# Reading a nanobody interface on a ribonuclease P protein

A tyrosine in one of the target's loops lies at the centre of this site, with residues from every binding loop (CDR) of the nanobody gathered around it. The target is the protein component of ribonuclease P from candidate-phylum bacteria, possibly a single domain of it. All complexes here are computer models, and the outcomes drawn from them are predictions, not measurements.

Target sequence: MLQKRYRLPPRLFNYIYDKGKKFRNEYGMLIATSYSSDITPKFGFVVSKKIGDAPDRHRMTRLLRVIVHESIEEFDLKDNGYIYEYIAFRFCDDYHELKKSFQKLLKKSIEYEKSNTLDN

Starting nanobody: QVQLQESGGGLVQAGGSLRLSCAASGISIEYAALAWYRQTPGKQRERIAIINVLSGPKYVDSVKGRFTISRDDAKNTMYLQMNSLIPEDTAVYYCNLLGHIGTKLRKFWGRGTQVTVSS

Residues are numbered sequentially along each chain, not by an antibody scheme. Each mutant carries one edit to the nanobody and is compared with the parent sequence, the best design up to that point.

## 1. Position 53

What happens with threonine in place of Val53? This CDR2 valine packs against the target's Arg11 and Leu12 and makes a backbone hydrogen bond to Arg11.

The edit is predicted to be strongly deleterious, and no reliable pose emerges. Threonine has nearly valine's shape, so the likely trouble is a polar hydroxyl against a greasy surface.

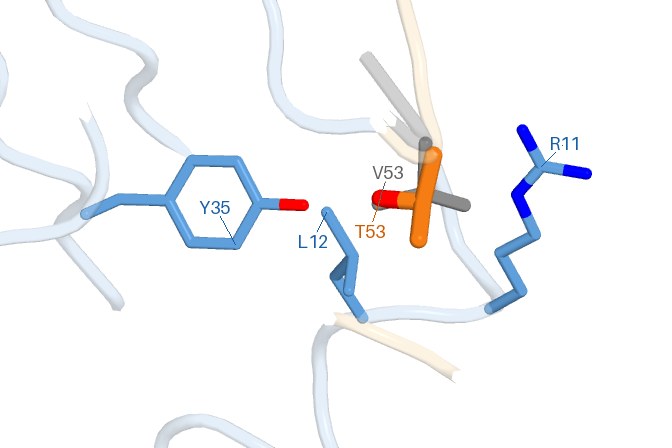
Threonine (orange) in place of Val53 (gray), overlaid on the parent's pose, near target Arg11, Leu12 and Tyr35 (blue). The close-ups each come from a single predicted structure, whose polar contacts are dashed; a bond that most other predictions lack is treated as absent in the text.

## 2. Position 32

Ala32, in CDR1, only grazes the target's central tyrosine, Tyr35. How does phenylalanine fare in its place?

The prediction is strongly deleterious, with the binder's placement left uncertain. A light contact need not mean spare room, and the ring may crowd the interface or its own loop.

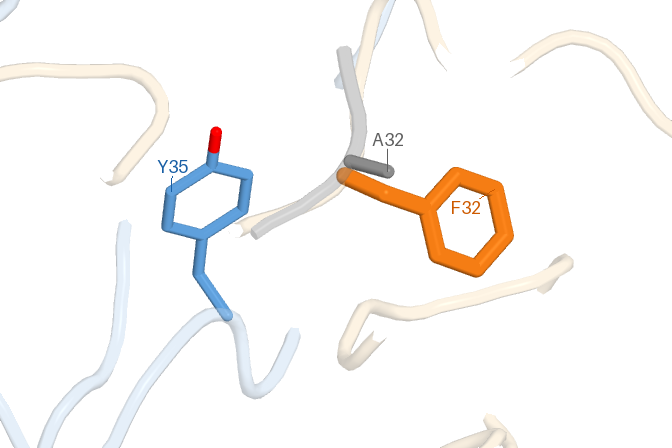
Phenylalanine in place of Ala32, overlaid on the parent's pose, beside target Tyr35.

## 3. Position 54

Leu54 of CDR2 nestles among the target's Pro9, Leu12, Tyr35, Ile39 and Lys42. What does tyrosine do here?

It is predicted to be highly deleterious, and the model settles on no dependable complex. This mostly nonpolar pocket probably fits leucine too closely to accept a longer, rigid ring.

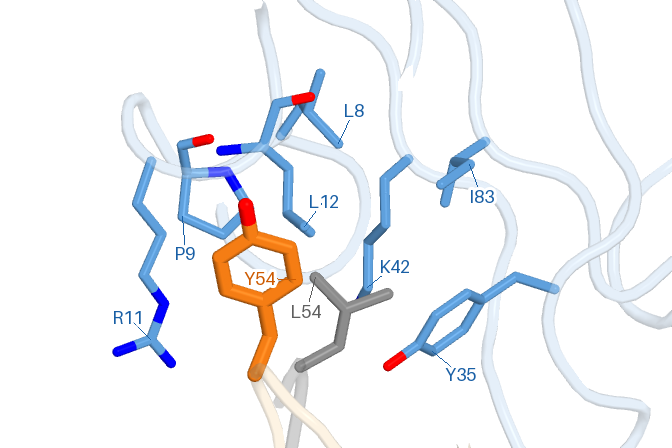
Tyrosine in place of Leu54, overlaid on the parent's pose, among target residues including Pro9, Leu12, Tyr35 and Lys42.

## 4. Position 53

How about isoleucine in place of Val53, against the target's Arg11 and Leu12?

This edit is predicted to be beneficial, and the mutant becomes the parent sequence. Isoleucine packs on the same residues, although the backbone hydrogen bond no longer appears. Its extra carbon plausibly covers more of Leu12 and the hydrocarbon stem of Arg11.

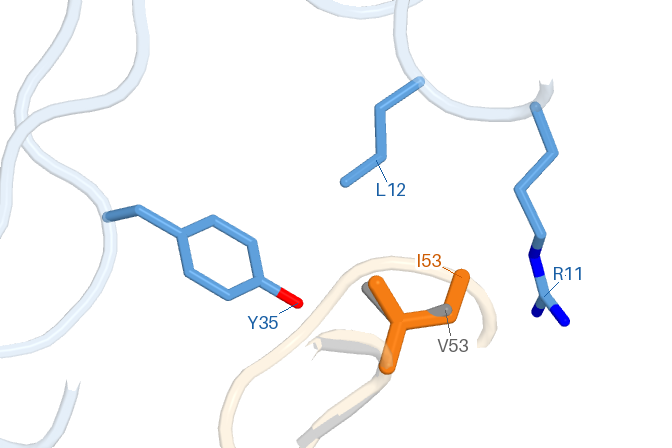
Isoleucine in place of Val53, with target Arg11, Leu12 and Tyr35.

## 5. Position 50

Ile50, in CDR2, rests against the target's Asp38. What follows from phenylalanine in its place?

The predicted effect is deleterious. The ring still packs on Asp38, but the binder's Lys58 loses its hydrogen bond to that residue's backbone, which may explain the setback.

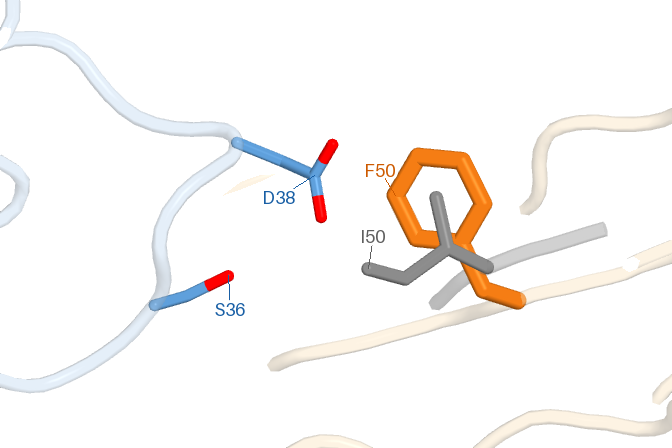
Phenylalanine in place of Ile50, with target Ser36 and Asp38.

## 6. Position 98

Leu98 of CDR3 brushes the target's Tyr35 and Ser36. Does isoleucine, its isomer, behave differently?

It does, and is predicted to be deleterious. Only the faint contact with Tyr35 remains. So small a change explains little, though branching nearer the backbone might disturb the loop's base.

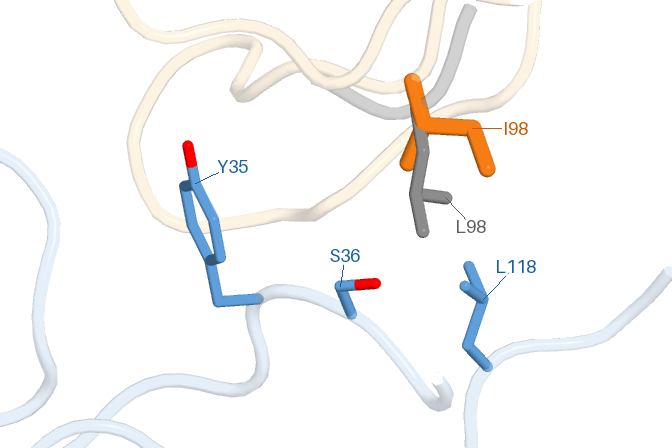
Isoleucine in place of Leu98, with target Tyr35, Ser36 and Leu118.

## 7. Position 32

What about flexible methionine in place of Ala32, at the fringe of the target's Tyr35?

A strongly deleterious effect is predicted, with no trustworthy pose. Since both a ring and a pliable chain fare badly, size is the likely limit.

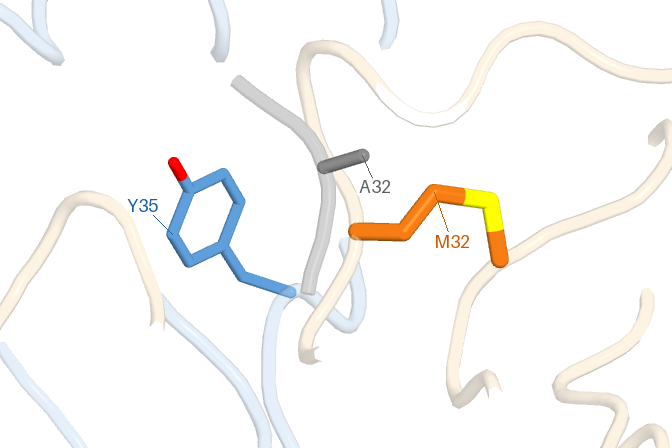
Methionine in place of Ala32, beside target Tyr35.

## 8. Position 52

Asn52 of CDR2 lies against the target's Tyr35. How does leucine, similar in size but nonpolar, compare?

Leucine is predicted to be severely deleterious, leaving the docking unresolved. The contacts do not show why; the amide may help shape the loop that presents Ile53 and Leu54.

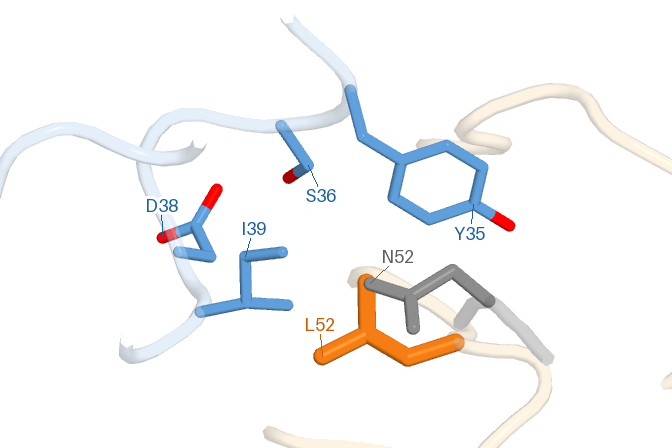
Leucine in place of Asn52, overlaid on the parent's pose, near target Tyr35, Ser36, Asp38 and Ile39.

## 9. Position 100

His100, in CDR3, hydrogen-bonds to the target's Tyr15, Thr33 and the backbone of Ser34, while packing on Tyr15 and Lys19. What does glutamine do in its place?

The mutant is predicted to be strongly deleterious and has no convincing pose. Glutamine can donate and accept hydrogen bonds, but presumably cannot reproduce the ring's geometry.

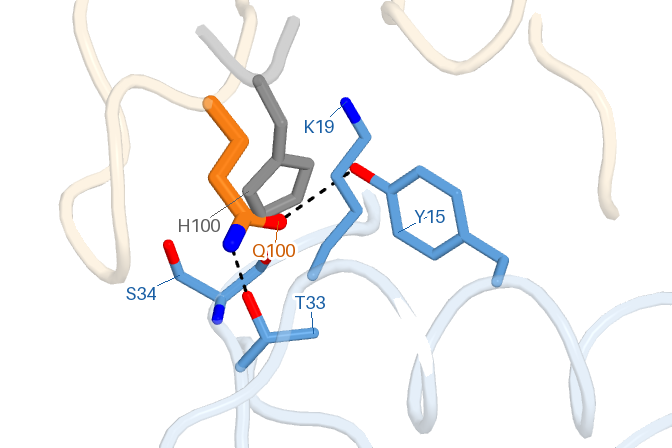
Glutamine in place of His100, with target Tyr15, Lys19, Thr33 and Ser34.

## 10. Position 100

And phenylalanine in place of His100, amid the target's Tyr15, Lys19, Thr33 and Ser34?

This too is predicted to be highly deleterious, with the complex in doubt. Phenylalanine offers a flat ring without hydrogen-bonding atoms, which suggests that packing alone is insufficient.

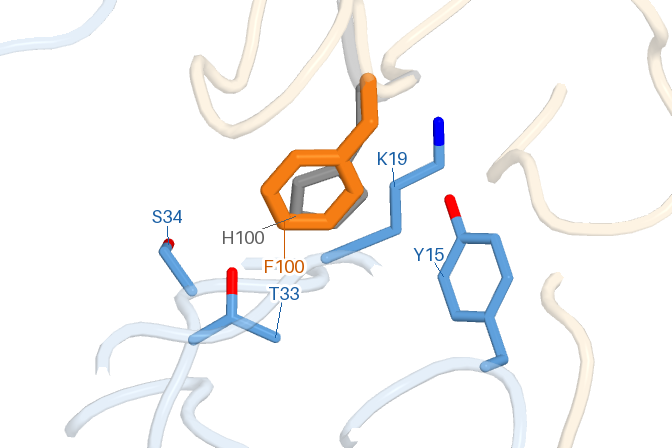
Phenylalanine in place of His100, overlaid on the parent's pose, with target Tyr15, Lys19, Thr33 and Ser34.

## 11. Position 53

The binder's Ile53 leans on the target's Arg11 and Leu12. What is the effect of glutamine there?

The prediction is sharply deleterious, and no clear binding mode survives. An amide could in principle pair with arginine, but this result and threonine's both point to a nonpolar contact.

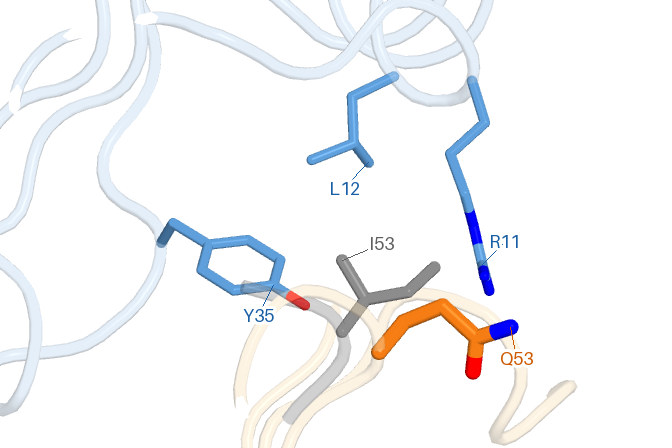
Glutamine in place of Ile53, overlaid on the parent's pose, near target Arg11, Leu12 and Tyr35.

## 12. Position 54

The pocket holding the binder's Leu54 includes the target's Lys42 alongside Pro9, Leu12, Tyr35 and Ile39. How does aspartate fare in it?

Aspartate is predicted to be strongly deleterious, yielding no credible pose. Burying a charge among nonpolar groups probably costs more than the lysine could repay.

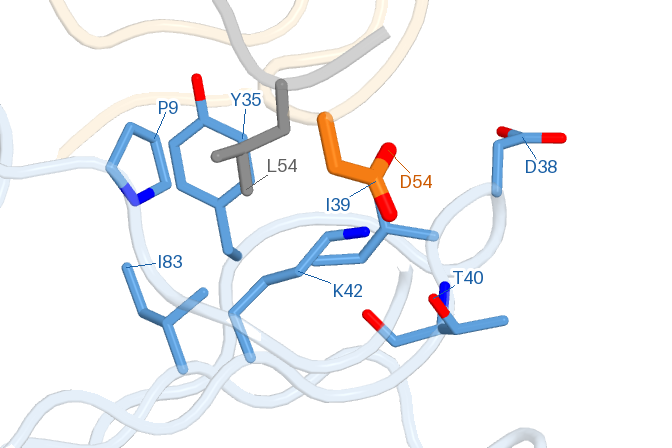
Aspartate in place of Leu54, overlaid on the parent's pose, among target residues including Pro9, Tyr35, Ile39 and Lys42.

## 13. Position 33

Ala33 of CDR1 makes glancing contact with the target's Tyr35 and Ser36. What comes of phenylalanine in its place?

The edit is predicted to be severely deleterious, and the binder cannot be placed with confidence. The ring likely needs more space than this target loop leaves.

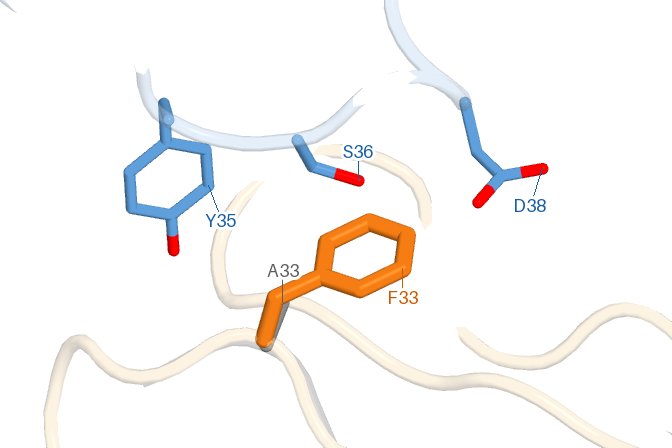
Phenylalanine in place of Ala33, overlaid on the parent's pose, near target Tyr35, Ser36 and Asp38.

## 14. Position 33

What about serine in place of Ala33, beside the same Tyr35 and Ser36 of the target?

Serine is predicted to be beneficial and joins Ile53 in the parent sequence. The contacts stay just as light, so they do not explain the gain. A small hydroxyl may simply suit these polar surroundings.

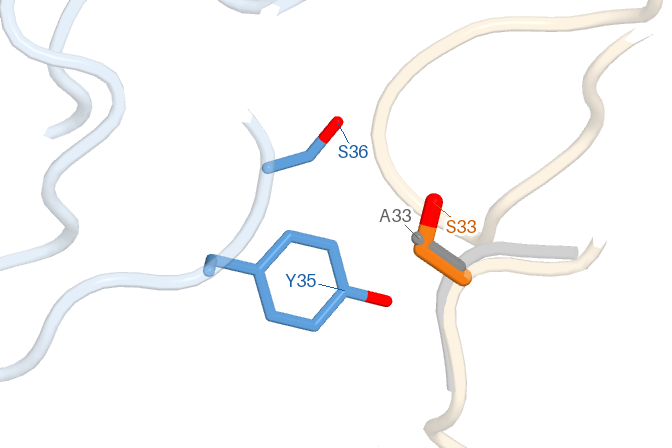
Serine in place of Ala33, with target Tyr35 and Ser36.

## 15. Position 104

Lys104, in CDR3, has no lasting contact with the target. Does arginine in its place change anything?

The edit is predicted to be neutral and is not kept. Arginine also finds no steady partner, and a new contact between the binder's Lys107 and the target's Asn120 brings no evident advantage.

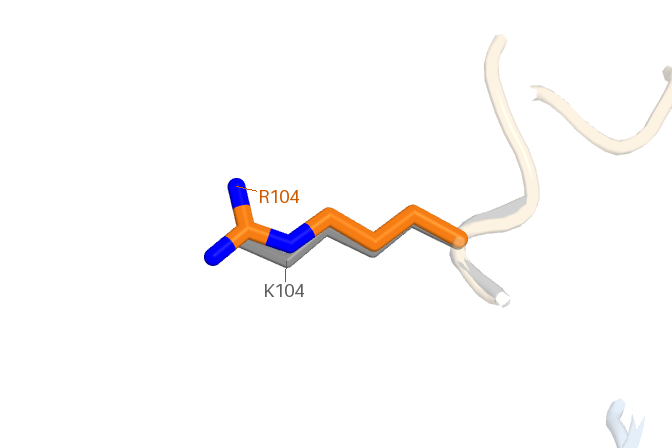
Arginine in place of Lys104, with no target residue near enough to draw.

## 16. Position 33

The binder's Ser33 skims the target's Tyr35 and Ser36, with acidic Asp38 nearby. How does lysine do here?

A strongly deleterious outcome is predicted, without a reliable pose. Any attraction to Asp38 seems outweighed by bulk, consistent with phenylalanine's result.

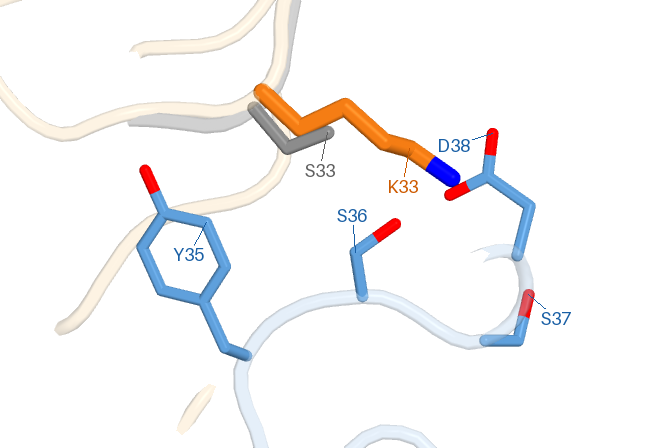
Lysine in place of Ser33, with target Tyr35, Ser36, Ser37 and Asp38.

## 17. Position 100

What happens with isoleucine in place of His100, which bonds to the target's Tyr15, Thr33 and Ser34?

It is predicted to be highly deleterious, and the pose becomes uncertain. Isoleucine has neither a ring nor polar atoms, and the substitutions together suggest that this site needs both.

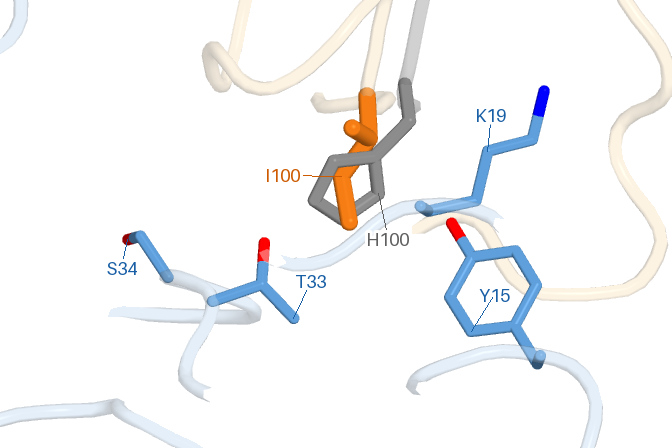
Isoleucine in place of His100, with target Tyr15, Lys19, Thr33 and Ser34.

## 18. Position 50

In the current parent sequence, Ile50 only grazes the target's Ser36 and Asp38. How does phenylalanine in its place fare in this setting?

This time it is predicted to be beneficial, and it is carried forward. The ring packs on Asp38, and the binder's Lys58 keeps its hydrogen bond. Only Ser33 distinguishes this mutant from that of trial 5, so serine may subtly alter how the ring is accommodated.

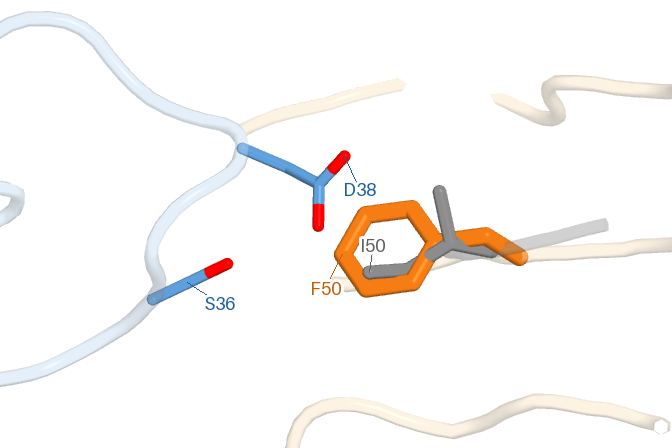
Phenylalanine in place of Ile50, with target Ser36 and Asp38.

## 19. Position 56

Gly56 of CDR2 makes no steady contact with the target. What does rigid proline do in its place?

The predicted effect is neutral, and glycine stays. Proline does not engage the target either, and the loop apparently tolerates the restriction.

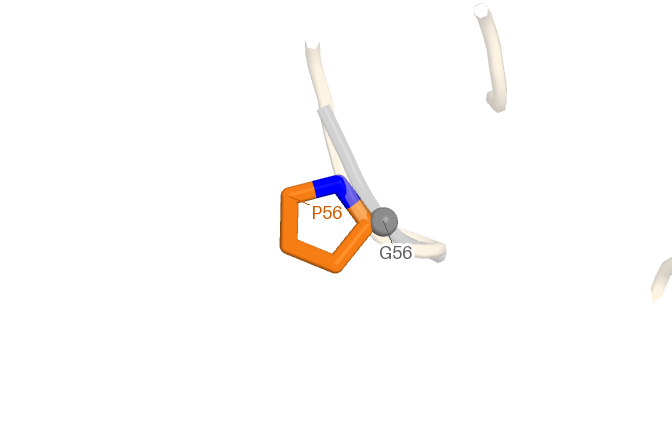
Proline in place of Gly56, with no target residue near enough to draw.

## What this target wants

The best design is the mutant from trial 18, carrying Ser33, Phe50 and Ile53. It is predicted to be far better than the start, with a confidently modelled interface.

Final nanobody: QVQLQESGGGLVQAGGSLRLSCAASGISIEYASLAWYRQTPGKQRERIAFINILSGPKYVDSVKGRFTISRDDAKNTMYLQMNSLIPEDTAVYYCNLLGHIGTKLRKFWGRGTQVTVSS

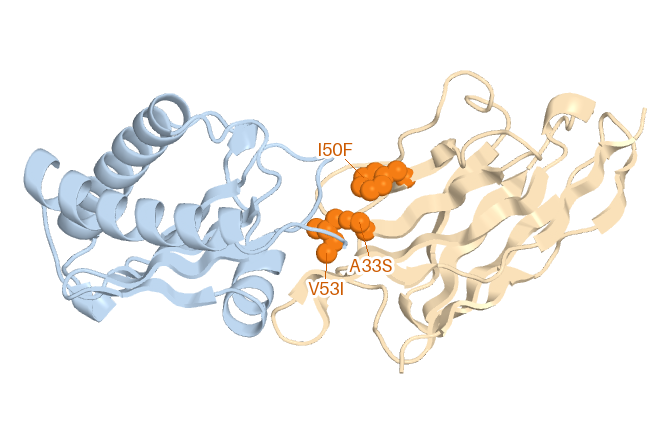
The final complex, with the target pale blue, the binder pale orange and the changed side chains as orange spheres.

The predictions favor a nonpolar CDR2 tip: isoleucine at 53 against the target's Arg11 and Leu12, and leucine at 54 in the pocket beside Tyr35. In CDR3 they favor histidine at 100, which both packs and hydrogen-bonds around the target's Tyr15, Thr33 and Ser34. They also favor keeping the binder's Asn52 and Leu98, with small residues at 32 and 33. Phenylalanine at 50, against the target's Asp38, helps only with Ser33 present.

Other contacts persist but go untested. The binder's Arg47 forms a salt bridge with the target's Asp38 and its Lys58 bonds to that residue's backbone, while its Tyr31, Thr103 and Leu105 pack on the target's Leu12 and Tyr15, Lys19, and Ser34 and Tyr35, respectively.

The models argue against polar side chains at 53, a ring or a negative charge at 54, bulk at 32 or 33, and every tested replacement for His100.